Interviewer: The site on this class I SAM-dependent methyltransferase mixes flexible, positively charged side chains with exposed backbone and small nonpolar patches. How does a 74-residue helical minibinder compete with water for such a surface?

The target sequence is: MENYYYSKNPNVEHDEKYWNFELLGHEFTFVTDNGVFSKNTVDYGSRVLLNALATTDLSGAILDVGCGYGPIGLALAKKAPAVTVDMVDVNELALELAQKNAAQNDIENVNIFASSIYENVTKTDYQLIVTNPPIRAGKAVVHEILEAAKEHLAVGGKLVAVLQKKQGAPSAKKKMEAVFGNCEVILKDKGYFILQSVKES

The starting binder is: MSERFRELRRQYRELVRKALSGKVPFDERFEDELAELMYDFQELANDVEDEREKRELKRMVRILEFLYERMKAQ

Computed backbone of the complex, before any changes:
Amino acid sequence: MENYYYSKNPNVEHDEKYWNFELLGHEFTFVTDNGVFSKNTVDYGSRVLLNALATTDLSGAILDVGCGYGPIGLALAKKAPAVTVDMVDVNELALELAQKNAAQNDIENVNIFASSIYENVTKTDYQLIVTNPPIRAGKAVVHEILEAAKEHLAVGGKLVAVLQKKQGAPSAKKKMEAVFGNCEVILKDKGYFILQSVKES
Amino acid sequence: MSERFRELRRQYRELVRKALSGKVPFDERFEDELAELMYDFQELANDVEDEREKRELKRMVRILEFLYERMKAQ
């Protein structure tokens, strides 16, 4: 999809816009290019997912699949400085913004890199994989993200996904149940469901 | 018309009949069935090339959404 442009100017005086948002009790300054992301706010699904994890002990390595400009991955990295958060997306502009946002917020415990889903993900012992798949990813892509996550998790590791009730949450739950042998809805908020599976073996 | 379209249409007819009967409570299972059918029709509407079929699929999604919201509000 080529529905936005990238500014070549690295400073705030031209096309970049800065806005503040609080996630997990921390204030973030996010940068976006001149209206490319049409809102000065974090996607509500991402906020609900983070709220569901607010009291979770984070350890080891975390993977954010489809990280966008970084709200989920960066918030988790800030919350738990001792963990490492890998953040992947296929969109190069999004990855550049995620890098800028990491630097902007003094977040160093991240690795941000290009990957079509898990194509370039070699680690197999994540303690947590999170995803807010894009609405336009389609059912097949969403289900691939959910299914292939298992081989990248340590035993005891968790997959946590946010989907809307009317945009695939029921079938995603069935997919996760089939793949992991379990799936729990750990939070519901305004039609957003937070789905969690644990890799038990 | 594809086999997938025929299957979704059968599910549509059954769920609409249940919804309009007024005799089936709108529990979580029924809500999930309606929500998922809307999703499946939306996905199919995005995939079909025949404009007449696309319009028919979109109409069914609108009807399902109307029923979903009406029954949810009760």

Designer: Every structure and outcome here is computed, so what I say about binding is prediction rather than measurement. At the start, the binder's second helix lies against target Lys139 and the stretch from Lys165 to Ser171, while its third helix meets target Lys166.

Interviewer: What does Glu36Ser do in the binder's second helix?

Designer: It gives a poorer predicted binder than the start. Glu36 forms a salt bridge with target Lys139 and hydrogen bonds to both the side chain and backbone of target Ser171. Serine probably lacks the reach and charge for that, though the variant's placement is too uncertain to show it. Glu36 stays.

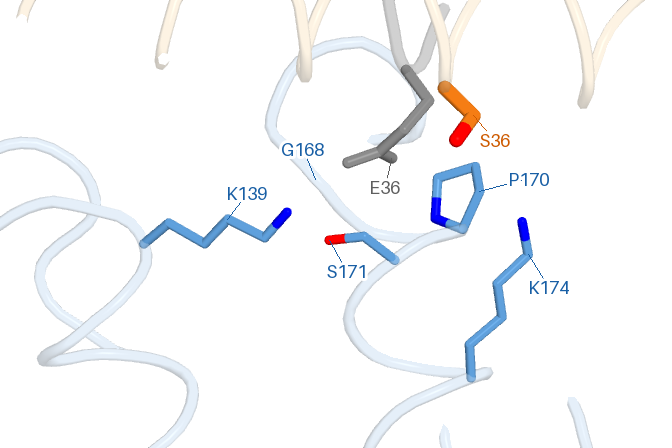
Binder Glu36Ser, with the old side chain gray, the new one orange, and target residues including Lys139 and Ser171 blue. Here and below, any dashes link polar atoms that lie close in one sampled model; the discussion ignores those that don't recur across predictions.

Interviewer: And Glu36Arg + Glu69Asp?

Designer: The predicted effect is strongly negative, and no reliable bound arrangement emerges. Arginine puts a positive charge where Glu36 pairs with target Lys139, while aspartate shortens a third-helix partner of target Lys166. Repulsion is a plausible cause, but the substitutions cannot be judged separately.

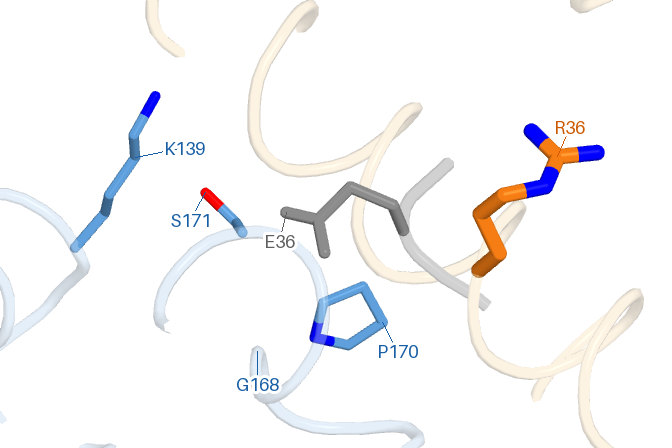
Binder Glu36Arg beside target Lys139, Pro170 and Ser171.

Interviewer: What about Glu65Asp, in the third helix?

Designer: This variant is expected to be a stronger binder than the start, and it becomes the best design so far. Either acid forms a salt bridge with target Lys166, so the contacts alone do not explain the gain. Perhaps the shorter side chain gives up less freedom of movement on pairing.

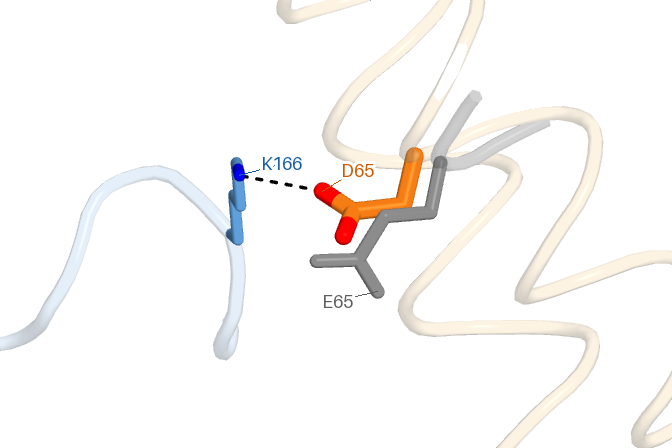
Binder Glu65Asp beside target Lys166.

Interviewer: With Asp65 carried forward, how does Ala35Phe + Gln42Thr fare?

Designer: It is much less likely to bind, by the model. In the second helix, Ala35 rests against target Lys165, while Gln42 has no consistent partner at this stage. A ring may not suit the space a methyl group fills, but with paired substitutions and no dependable structure, that is only an inference.

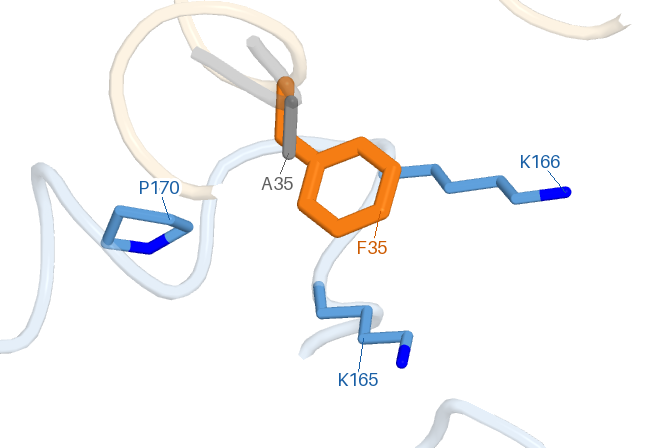
Binder Ala35Phe with target Lys165, Lys166 and Pro170.

Interviewer: What happens with Asp32Glu, a helical turn earlier?

Designer: The modelled interaction gets weaker. Asp32 forms a salt bridge with target Lys165 and touches target Pro170, and glutamate keeps only the proline contact. The charge is identical, so the extra methylene probably carries the carboxylate out of position. Asp32 stays.

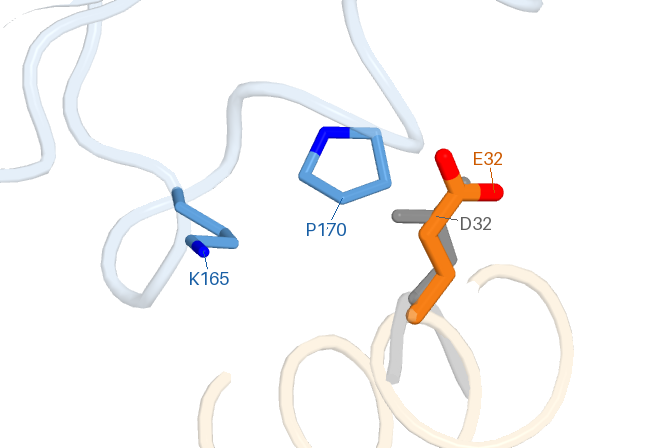
Binder Asp32Glu with target Lys165 and Pro170.

Interviewer: And Glu31Gln + Asp65Leu?

Designer: That is a far poorer predicted binder, with no trustworthy placement on the target. Glu31 lies against target Lys165, and Asp65 pairs with target Lys166. Removing both negative charges plausibly reduces attraction to this loop, though each substitution's share is unknown.

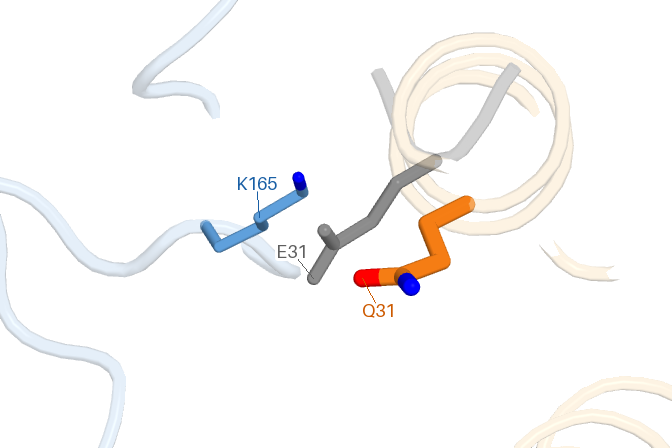
Binder Glu31Gln beside target Lys165.

Interviewer: How about Ala35Phe + Glu43Phe?

Designer: It is expected to be a much weaker binder than the best design so far. Glu43, in the second helix, lies against target Lys139 and hydrogen bonds to its backbone. A phenylalanine side chain cannot make that bond, but the new contacts are uncertain, and Ala35Phe could account for the loss itself.

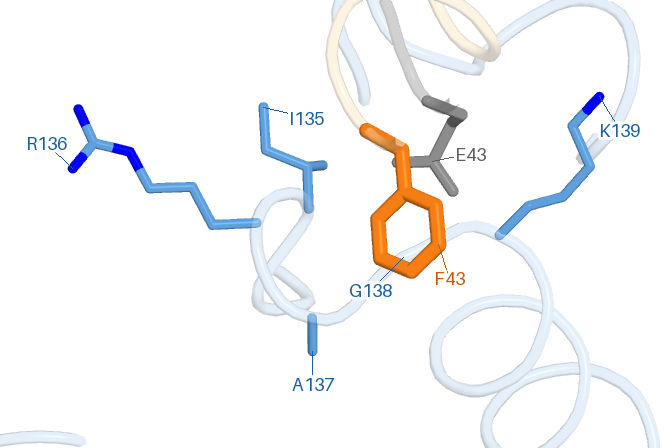
Binder Glu43Phe alongside the target stretch from Ile135 to Lys139.

Interviewer: What does Glu69Val do?

Designer: Its predicted effect is negative. Glu69 forms a salt bridge with target Lys166, whereas valine only grazes that residue. The lysine seems to benefit from an acid here even with binder Asp65 available, so Glu69 remains.

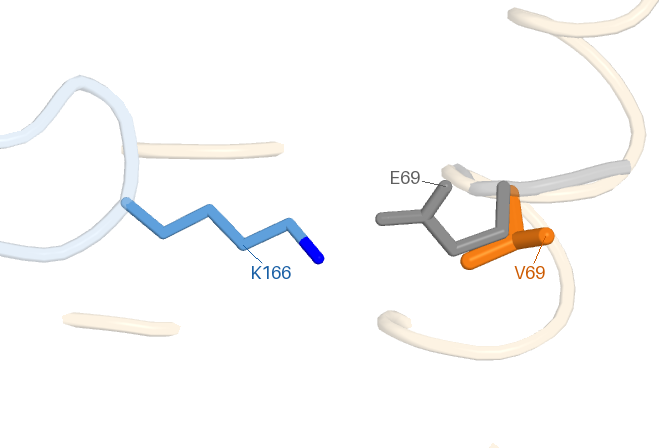
Binder Glu69Val beside target Lys166.

Interviewer: And Asp65Thr?

Designer: By the model, this variant is far less likely to bind. Its position on the target is unresolved, but threonine's neutral hydroxyl cannot replace the salt bridge to target Lys166. Taken with the glutamate and leucine variants, this suggests that a short side chain helps here provided it carries a negative charge.

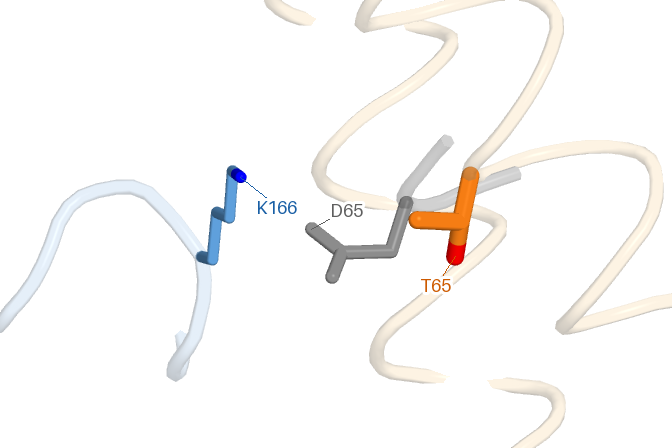
Binder Asp65Thr beside target Lys166.

Interviewer: What comes of Glu43Asp?

Designer: The modelled interaction gets stronger, and Asp43 joins Asp65 in the best design so far. Like glutamate, aspartate touches target Lys139 and hydrogen bonds to its backbone. The unchanged contacts leave the improvement unexplained.

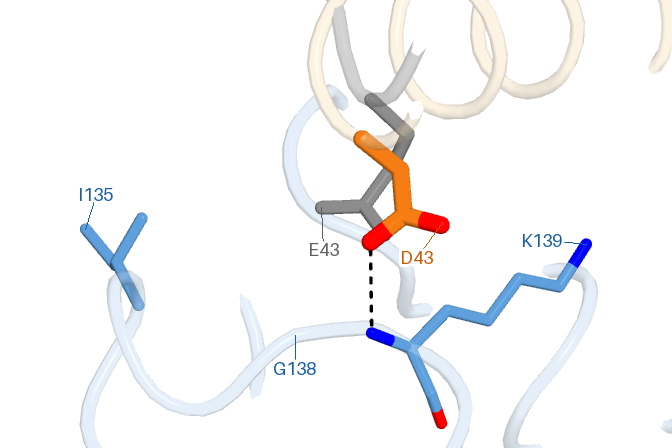
Binder Glu43Asp with target Ile135, Gly138 and Lys139.

Interviewer: From there, what about Asp43Leu + Asn46Phe?

Designer: The pair makes a better predicted binder, and both substitutions are carried forward. Leu43 gives up the backbone hydrogen bond but stays against target Lys139. A turn further along, where Asn46 has no lasting contact, Phe46 meets target Ile135 and Arg136. Binder Tyr39 and Gln42 also gain contact with Ile135.

The added nonpolar packing may outweigh both the lost bond and a new approach of binder Arg4 to the like-charged target Lys139. Neither substitution can take the credit alone.

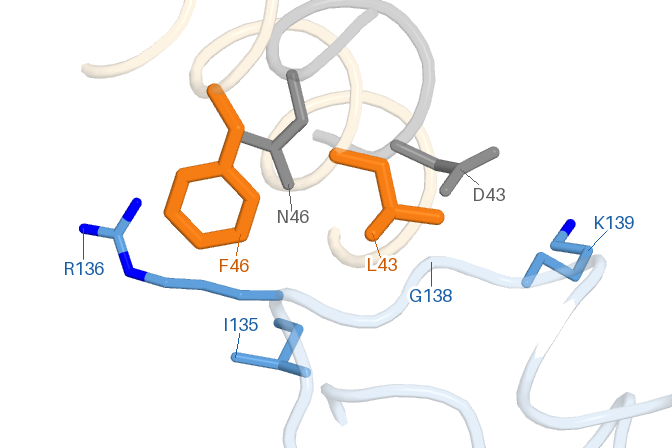
Binder Asp43Leu + Asn46Phe with target Ile135, Arg136, Gly138 and Lys139.

Interviewer: How does Tyr68Trp compare with that design?

Designer: It is expected to be a weaker binder. Either ring, projecting from the third helix, lies against target Lys166, but with tryptophan, binder Glu31 loses a salt bridge to target Lys165. The larger ring may shift how the binder sits on this loop. Tyr68 stays.

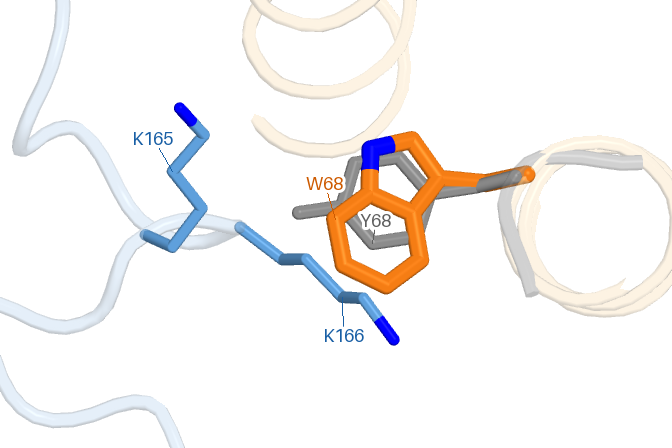
Binder Tyr68Trp with target Lys165 and Lys166.

Interviewer: And Phe46Ile?

Designer: The predicted effect is about neutral, so Phe46 is retained. Isoleucine keeps the contact with target Ile135 but not with Arg136. Target Lys139 loses its salbridge partner, binder Glu36, but is also no longer close to binder Arg4, and these changes may offset each other. An aromatic ring seems unnecessary here.

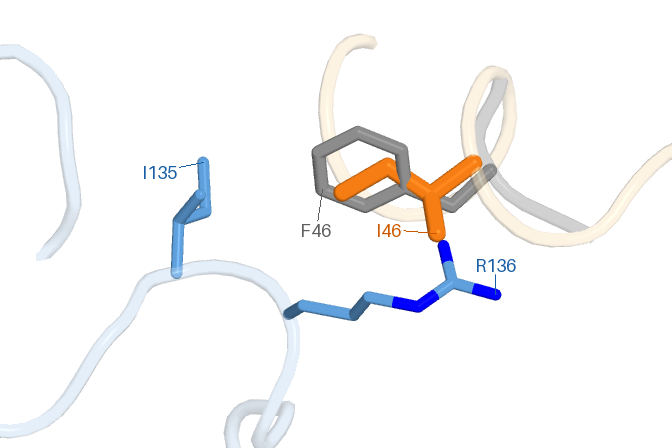
Binder Phe46Ile with target Ile135 and Arg136.

Interviewer: What about Glu36Leu + Gln42Tyr?

Designer: The modelled interaction gets much weaker. Leu36 still touches target Pro170 and Ser171, but the salt bridge to Lys139 and the hydrogen bonds to Ser171 are gone. In the best design so far, Gln42 hydrogen bonds to target Gln167 and the backbone of Lys166. Tyrosine loses those bonds, staying on target Ile135 and reaching Arg136.

Binder Leu43 also picks up target Gly138, while binder Phe46 leaves Ile135. Packing apparently cannot replace the polar bonds, though the cost cannot be divided between the substitutions.

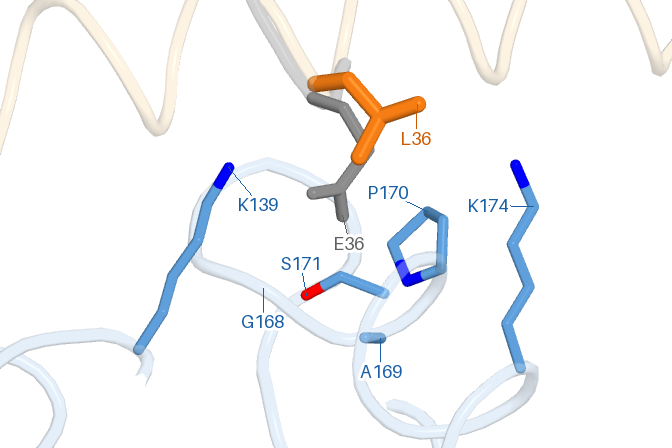
Binder Glu36Leu with target residues including Lys139, Pro170 and Ser171.

Interviewer: What does Ala35Phe do on its own?

Designer: It yields a far poorer predicted binder. The ring extends beyond alanine's contact with target Lys165 to touch Lys166 and Pro170, but binder Glu31 and Asp32 lose their salt bridges to Lys165, and Glu31 its packing there too. Bulk seems to displace the neighbouring charge pairs, which also fits both earlier variants containing Phe35.

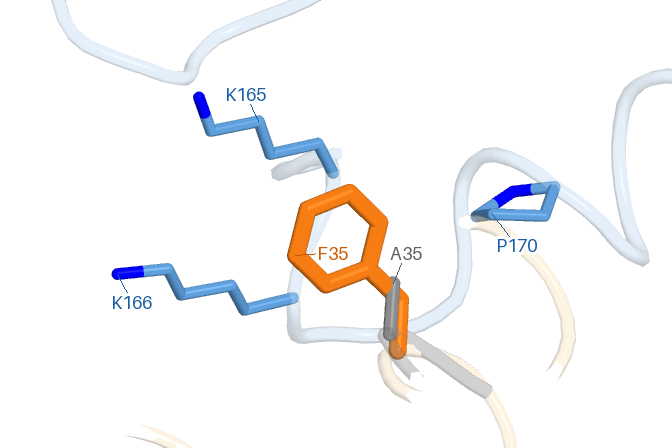
Binder Ala35Phe among target Lys165, Lys166 and Pro170.

Interviewer: And Glu69Gln?

Designer: That variant is less likely to bind, by the model. Glutamine is nearly the size of glutamate, yet the salt bridge to target Lys166 dwindles to a marginal contact. Since valine does the same, charge is probably what matters at this position.

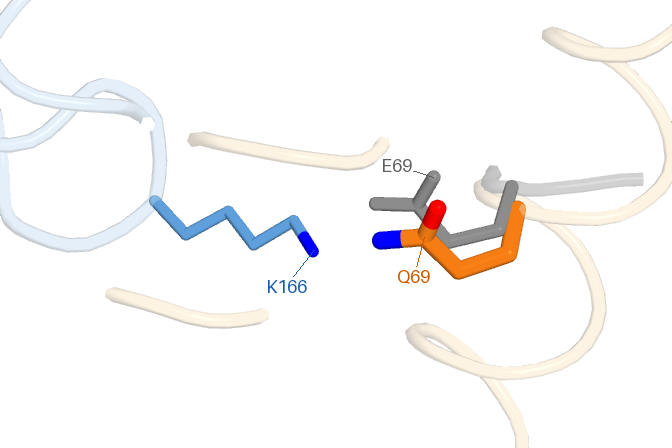
Binder Glu69Gln beside target Lys166.

Interviewer: Which design comes out best overall?

Designer: The one carrying Glu43Leu + Asn46Phe + Glu65Asp, which is expected to be a much stronger binder than the start and has a confidently predicted interface.

Its sequence is: MSERFRELRRQYRELVRKALSGKVPFDERFEDELAELMYDFQLLAFDVEDEREKRELKRMVRILDFLYERMKAQ

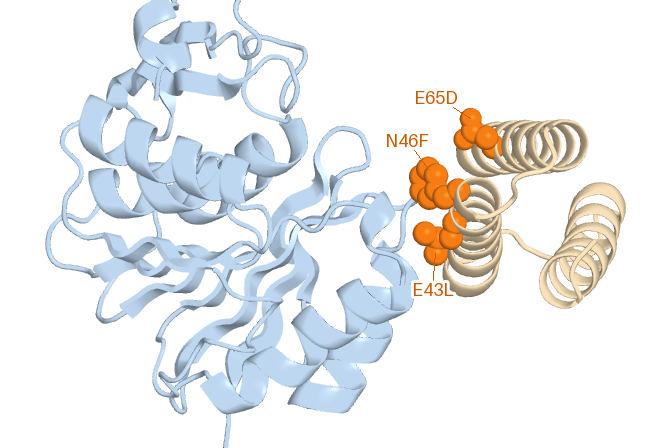
The whole final complex, with the target pale blue, the binder pale orange, and side chains that differ from the start as orange spheres.

Interviewer: So what does this target want from a binder?

Designer: The predictions favor well-placed acids facing its lysines: binder Glu31 and Asp32 at target Lys165, Asp65 and Glu69 at target Lys166, and Glu36 and Asp40 at target Lys139, with Glu36 also bonding to target Ser171. Length matters too, since aspartate is preferred over glutamate at binder positions 32 and 65.

They also favor nonpolar packing around target Ile135 and Lys139, from binder Leu43 together with phenylalanine or isoleucine at 46. Binder Met38, Tyr39 and the hydrogen-bonding Gln42 fill out the modelled interface, though no variant isolates their contributions, or those of Glu31 and Asp40.

On the binder, the predictions argue for keeping position 35 small and tyrosine rather than tryptophan at 68. They argue against removing the negative charge at 36, 65 or 69, and against bulk that gains contact at the expense of neighbouring salt bridges.